# Pairing a minibinder with the edge of a THUMP domain

An exposed β-strand offers backbone hydrogen bonds that water already satisfies. A binder has to replace that water while fitting the greasy and charged side chains nearby. This is the problem posed by the THUMP domain of a probable tRNA sulfurtransferase from Bacillus pumilus.

Target sequence: EPISEQLKGVFGIQSFSLAVKCETNLDAIKEAALTAVQEVYEQGNTFKVSTKRSYKQFELDSNEMNREIGGHVLRNTENLTVNVKQPDVHLRIEIREQATYITFKD

Starting minibinder, 76 residues: SPILEAIFELIPSEEGRRRVRRLVRRIVRLLRRLGIRASSRERGNRIIIFVDVSSRRMRFVRNLIERIVRRFRASQ

Predicted complex (target, then binder):
Amino acid sequence: EPISEQLKGVFGIQSFSLAVKCETNLDAIKEAALTAVQEVYEQGNTFKVSTKRSYKQFELDSNEMNREIGGHVLRNTENLTVNVKQPDVHLRIEIREQATYITFKD
Amino acid sequence: SPILEAIFELIPSEEGRRRVRRLVRRIVRLLRRLGIRASSRERGNRIIIFVDVSSRRMRFVRNLIERIVRRFRASQ
Repeated sequence: EPISEQLKGVFGIQSFSLAVKCETNLDAIKEAALTAVQEVYEQGNTFKVSTKRSYKQFELDSNEMNREIGGHVLRNTENLTVNVKQPDVHLRIEIREQATYITFKD
Repeated sequence: SPILEAIFELIPSEEGRRRVRRLVRRIVRLLRRLGIRASSRERGNRIIIFVDVSSRRMRFVRNLIERIVRRFRASQ
């Protein structure tokens, strides 16, 4: 192949992501996470929540957040189950003092 | 209320940066034409589009941006 064809994948963008920014409090995070999952999930999907707590003084640790957010999503979303190894929907939550960011991995 | 952020991590390439800046400007202009408040900011190797969009339109906006970016990457 011409060298130009081999280089076509090396332009401008190293990575791209979409994030939802919300207030750093449990209720706002729960609602933002639920909305985000419901916007993308399909019936029968599996999901996982992964929380990174950069704000160390936040009231819940990462494991507690995973349970709280996961529980809220499951209780409010039909036909969704958990798979920690190969989830269809992998929700990533990063808690910072000024704001919380919610993204999807993969 | 939540804000959607579209985050572009840039490869350090002058040509690539110019192309992504044009892409970002096109996305912001399109969103504004649709009545959606949007802006962008460049900091270091990142360009971020900030979209102030209601939950009702969130899925539409997300899908629109993802489609545009996917087509851009495929055309490179």

At the start, the binder's first strand pairs with the target's backbone from Gly12 to Lys21, and its second helix lies over the target's Ile13, Phe16 and Leu18. Structures and outcomes here are all computed, with nothing measured in a lab. Each round mutates the best design so far, called the parent.

## The pairing strand and its loop

What happens when round 1 combines E9R, I11G and S13N? The design scores above the parent and replaces it. Binder Arg9 keeps the backbone bonds to target Gln14 and Ser15, and adds packing and a hydrogen bond with Gln14. In the following loop, Gly11 gives up the isoleucine's packing but still bonds to target Gly12, while Asn13 reaches target Val10. No single mutation can be credited.

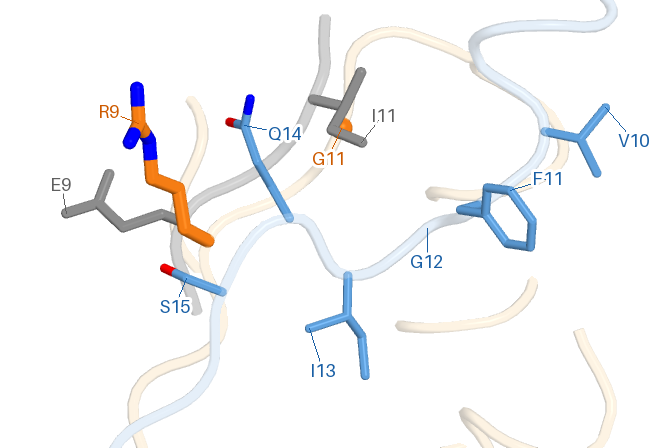
E9R and I11G beside target residues Val10 to Ser15, with old side chains in gray, new ones in orange and the target's residues in blue. Here and below, any dashes link polar atoms that lie close in one sampled model; the text follows the consensus of the predictions, so the two can differ.

How does I3V fare near the start of the strand? It scores level with the parent, which stays. Both residues hydrogen-bond to target Lys21 through the backbone, an interaction that does not need isoleucine's extra carbon.

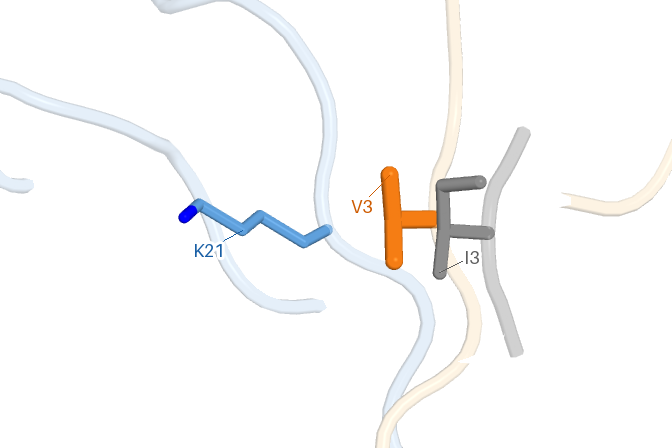
I3V shown with target Lys21.

What does R9Q do? The score is about the same, and Arg9 is kept. Glutamine loses the extra hydrogen bond to target Gln14 but preserves the backbone pairing and packing with Gln14 and Ser15. Neither that bond nor the positive charge seems essential.

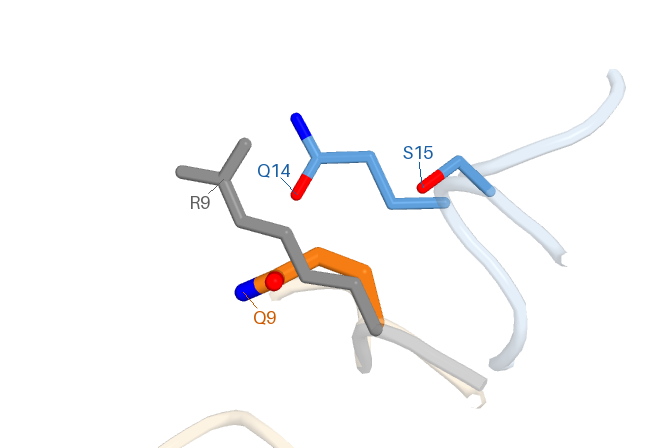
R9Q shown with target Gln14 and Ser15.

And N13I, in the loop? It ties with the parent and is set aside. Isoleucine rests against target Val10 as asparagine does, so a greasier side chain brings no evident gain here.

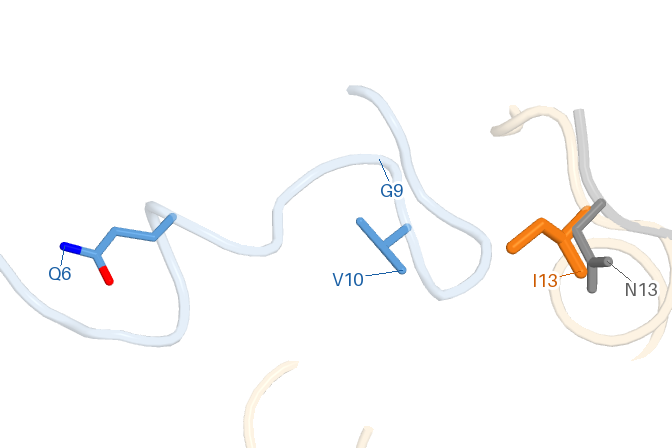
N13I shown with target Gln6, Gly9 and Val10.

## Helix 2 and the middle of the strand

What comes of S55P, at the start of helix 2? The score hardly moves, and the parent stands. Serine only grazes target Thr35 and Glu39, and proline grazes just Glu39. Binder Glu5 and Arg9 lose some packing, without apparent cost. Proline is often tolerated in a helix's first turn.

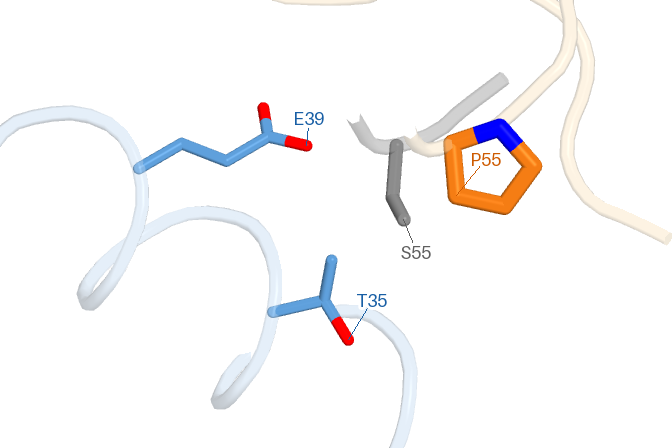
S55P shown with target Thr35 and Glu39.

How do E5K, R9M and R73F perform together? They score far below the parent and are discarded. The prediction cannot place this binder reliably, so its contacts are unknown. In the parent, Glu5 forms a salt bridge with target Lys21, Arg9 bonds to target Gln14, and Arg73 lies against target Ile13. Lysine facing Lys21 could be repulsive, but the round cannot separate the three mutations.

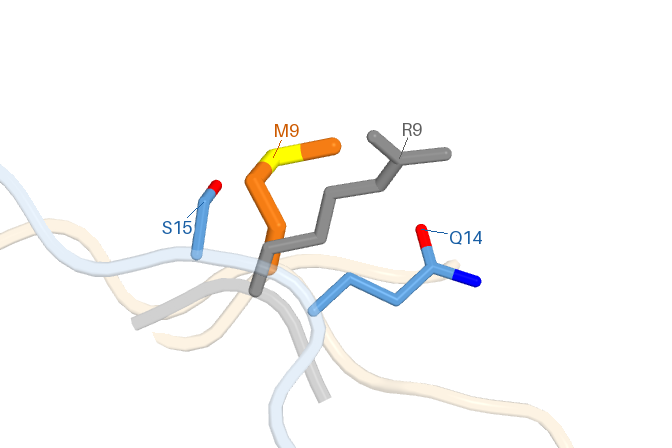
R9M shown with target Gln14 and Ser15.

What about I7N with E66W and Q76V? This trio scores below the parent and is dropped. Asn7 retains the backbone bond to target Ser17, and Val76 touches target Phe11 as glutamine does. Trp66 extends the glutamate's contact with target Leu18 to Phe16 and Asp106, yet the design is no better for it. Asparagine's poor fit to strands or tryptophan's bulk might be responsible.

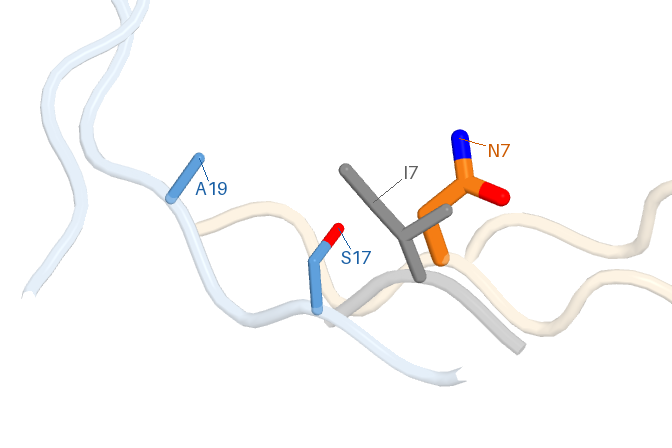
I7N shown with target Ser17 and Ala19.

Does I7T alone change anything? It scores on a par with the parent, so Ile7 remains. The backbone bond to target Ser17 persists. Threonine shares isoleucine's strand-friendly β-branching, which suggests that this position can be polar if it supports the strand.

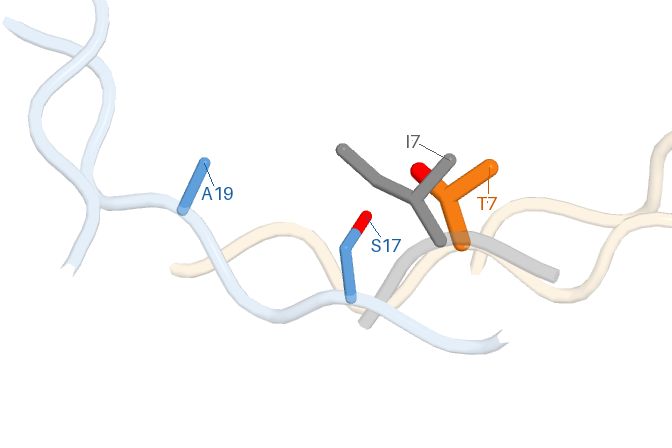
I7T shown with target Ser17 and Ala19.

## Around the target's Lys21 and Glu39

What follows from E5L in the strand? The mutant scores above the parent and takes its place. Glutamate packs against target Lys21 and forms a salt bridge with it. Leucine gives up that bridge but contacts target Ala19, Lys21 and Tyr101, with the backbone bond to Ala19 intact. Covering this patch, including lysine's hydrocarbon stem, is probably worth more than an ion pair that competes with water.

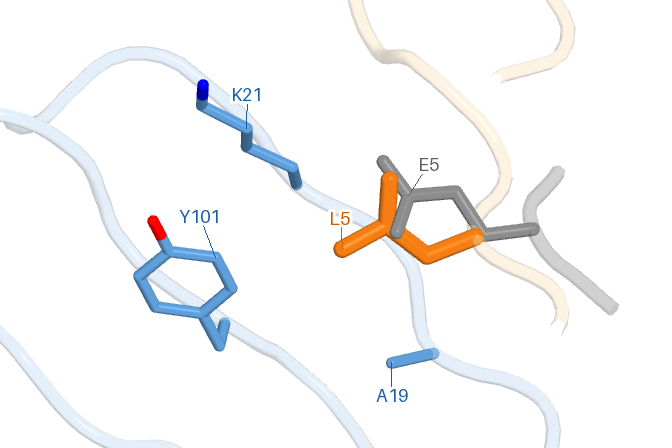
E5L shown with target Ala19, Lys21 and Tyr101.

How does helix 2 take M58R? The score rises above the parent's, and Arg58 is carried forward. Methionine scarcely reaches target Glu39, whereas arginine packs against it and forms a salt bridge. That pairing seems to outweigh two lost hydrogen bonds, from binder Arg9 to target Gln14 and from binder Arg59 to the backbone of Glu39.

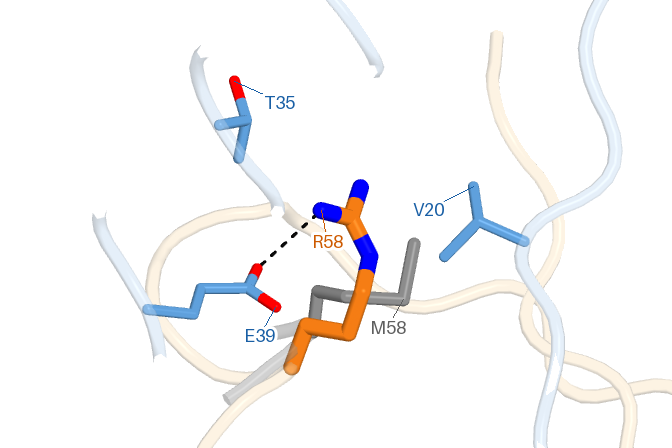
M58R shown with target Val20, Thr35 and Glu39.

Where do L5Y, L10S and R73E leave the design? Far below the parent, which is retained. No trustworthy binding arrangement emerges. Of the replaced residues, Leu5 covers the patch at target Tyr101, Leu10 brushes target Gly12 and Gln14, and Arg73 has no consistent contact in this parent. Tyrosine might crowd the patch, or serine weaken the binder's fold, but neither idea is tested alone.

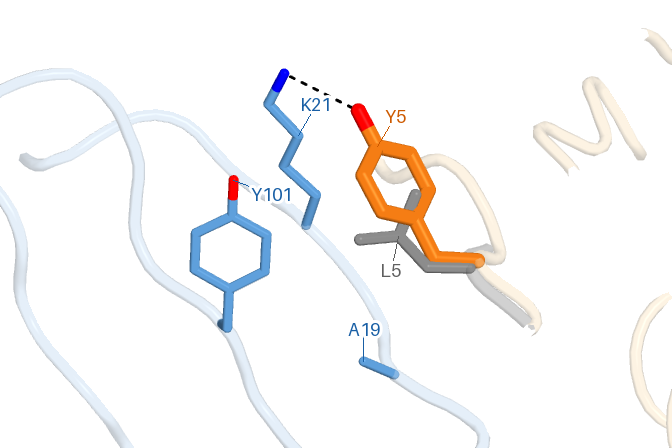
L5Y shown with target Ala19, Lys21 and Tyr101.

What if L5E restores the original glutamate? It scores below the parent, so leucine stays. The salt bridge to target Lys21 returns, but packing with Ala19 and Tyr101 disappears. Binder Leu4 and Ile65 gain contact with target Leu18 without making up the difference. The reversal supports a preference for leucine's nonpolar coverage.

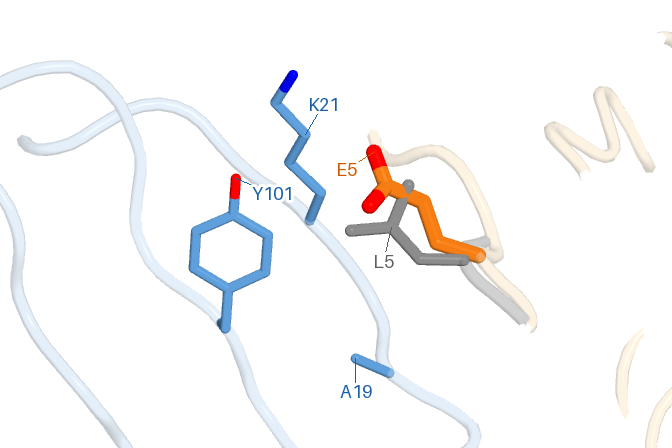
L5E shown with target Ala19, Lys21 and Tyr101.

## The loops and the patch at Ile13

What is the effect of V53A, in the loop before helix 2? This design scores above the parent and succeeds it. Neither valine nor alanine steadily touches the target. Elsewhere, binder Ser55 gains a hydrogen bond to target Glu39, and binder Arg62 gains packing with target Val40. The smaller residue may let the helix settle differently, an indirect effect.

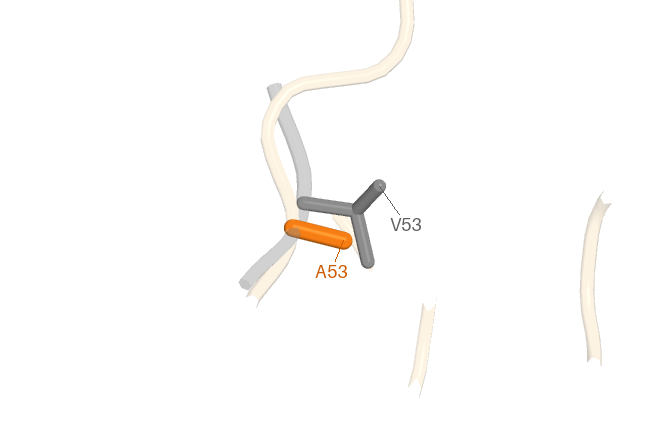
V53A, with no target residue close enough to be drawn.

Does F8M make a difference in the strand? It scores about even with the parent and is not adopted. Methionine covers target Ile13 and Phe16 as phenylalanine does, so an aromatic ring appears optional. Binder Arg73 and Gln76 gain hydrogen bonds to the target's backbone, while Ala6 and Arg9 lose some packing.

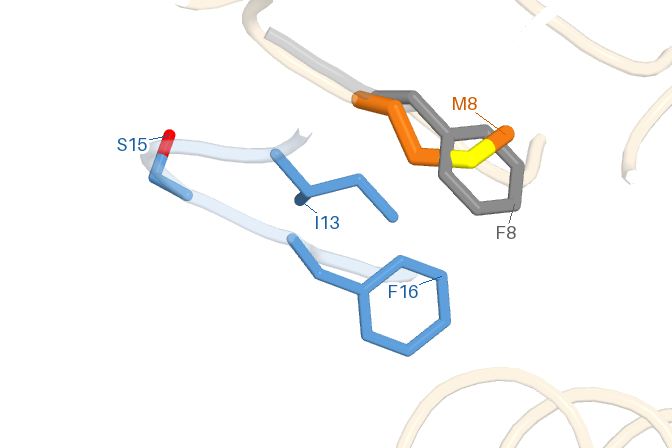
F8M shown with target Ile13, Ser15 and Phe16.

What does R73A do near the end of helix 2? The score is essentially unchanged, and the parent holds. Arginine lies against target Ile13, while alanine touches target Val10 instead. Binder Glu15 picks up target Phe11, and binder Glu66 and Val69 reach target Ile3. These shifted contacts may compensate for the missing side chain.

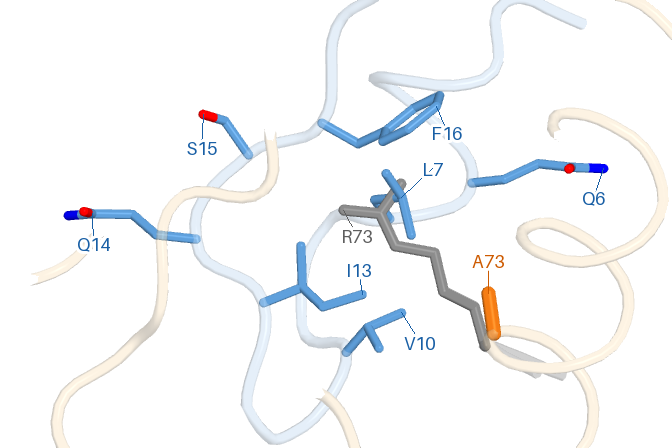
R73A shown with target Val10, Ile13 and neighboring residues.

How about N13S, which returns the loop's original serine? It matches the parent, and Asn13 is left in place. Asparagine has no steady contact in this parent, and serine only skims target Phe11. With isoleucine also neutral earlier, position 13 looks unlikely to explain the gain in round 1.

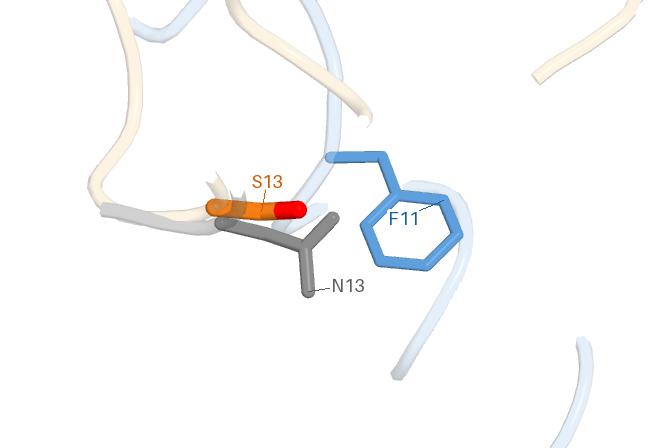
N13S shown with target Phe11.

## Around the target's Leu18

What happens with R62Q in helix 2? The mutant scores far below the parent and is rejected. Arginine packs against target Leu18 and Val40 and forms a salt bridge with Glu39. The shorter, neutral glutamine keeps only Leu18, and binder Ser55 also loses its bond to Glu39. This position seems to need both reach and positive charge, although the mutation removes them together.

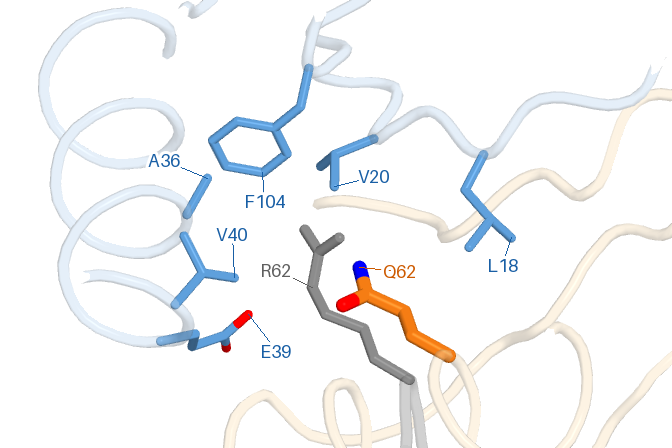
R62Q shown with target Leu18, Glu39, Val40 and nearby residues.

How does the strand respond to A6R? The score stays near the parent's, and alanine is kept. Arginine retains alanine's contact with target Phe16, adds Leu18 and forms a salt bridge with Glu39. However, binder Ser55, Arg58 and Arg59 lose interactions with that same glutamate. Despite a few new contacts nearby, the result looks like an exchange of partners for Glu39.

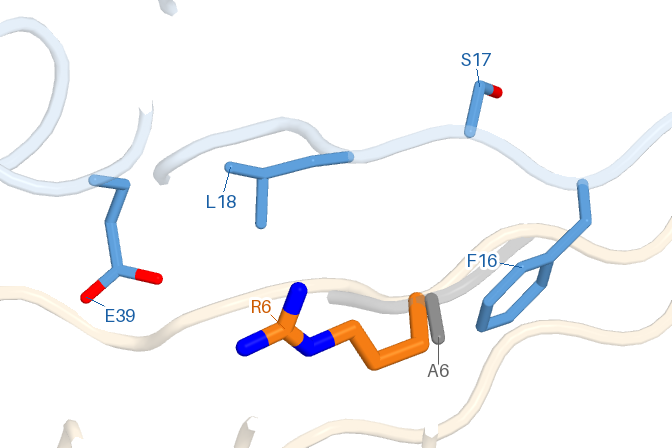
A6R shown with target Phe16, Ser17, Leu18 and Glu39.

And A6V at the same position? It scores below the parent and is not taken up. Valine adds target Leu18 to the contact with Phe16, so the contacts do not explain the drop. Since arginine is tolerated, size alone cannot either. Branching close to the backbone may fit poorly here.

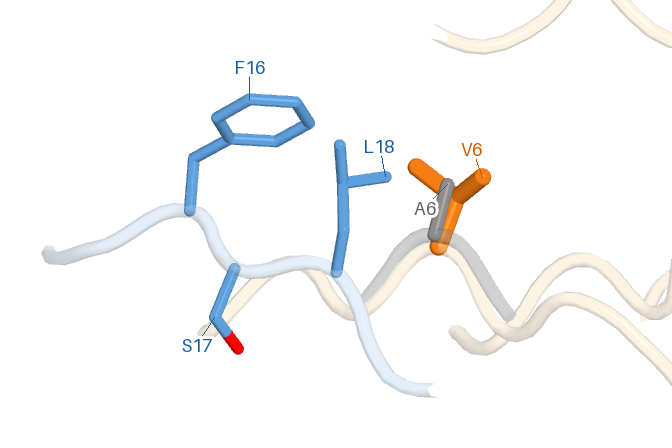
A6V shown with target Phe16, Ser17 and Leu18.

## The resulting interface

The best design carries E5L, E9R, I11G, S13N, V53A and M58R. It scores far above the starting design, and its interface is predicted with confidence.

Final sequence: SPILLAIFRLGPNEEGRRRVRRLVRRIVRLLRRLGIRASSRERGNRIIIFVDASSRRRRFVRNLIERIVRRFRASQ

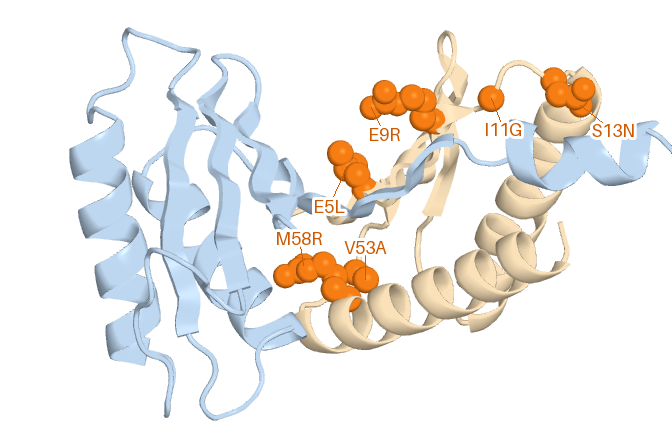
The whole final complex, with the target in pale blue, the binder in pale orange and side chains that differ from the start as orange spheres.

What does this target want from a binder? The predictions favor a strand whose positions 3, 5, 7 and 9, followed by loop residue 11, pair with the target's backbone. Positions 3, 7 and 9 tolerate the single substitutions tried. Position 5 prefers leucine across target Ala19, Lys21 and Tyr101. Position 8 accepts phenylalanine or methionine over target Ile13 and Phe16, a patch also covered by binder Val20, Ile65, Val69 and Phe72.

On helix 2, the predictions favor arginines at 58 and 62 to meet target Glu39, with Arg62 also lying across target Leu18 and Val40. Alanine is preferred to valine at 53, just outside the interface. The changes to avoid are glutamine at 62 above all, then glutamate at 5 and valine at 6. Further contacts or salt bridges offer little predicted benefit when they displace existing ones.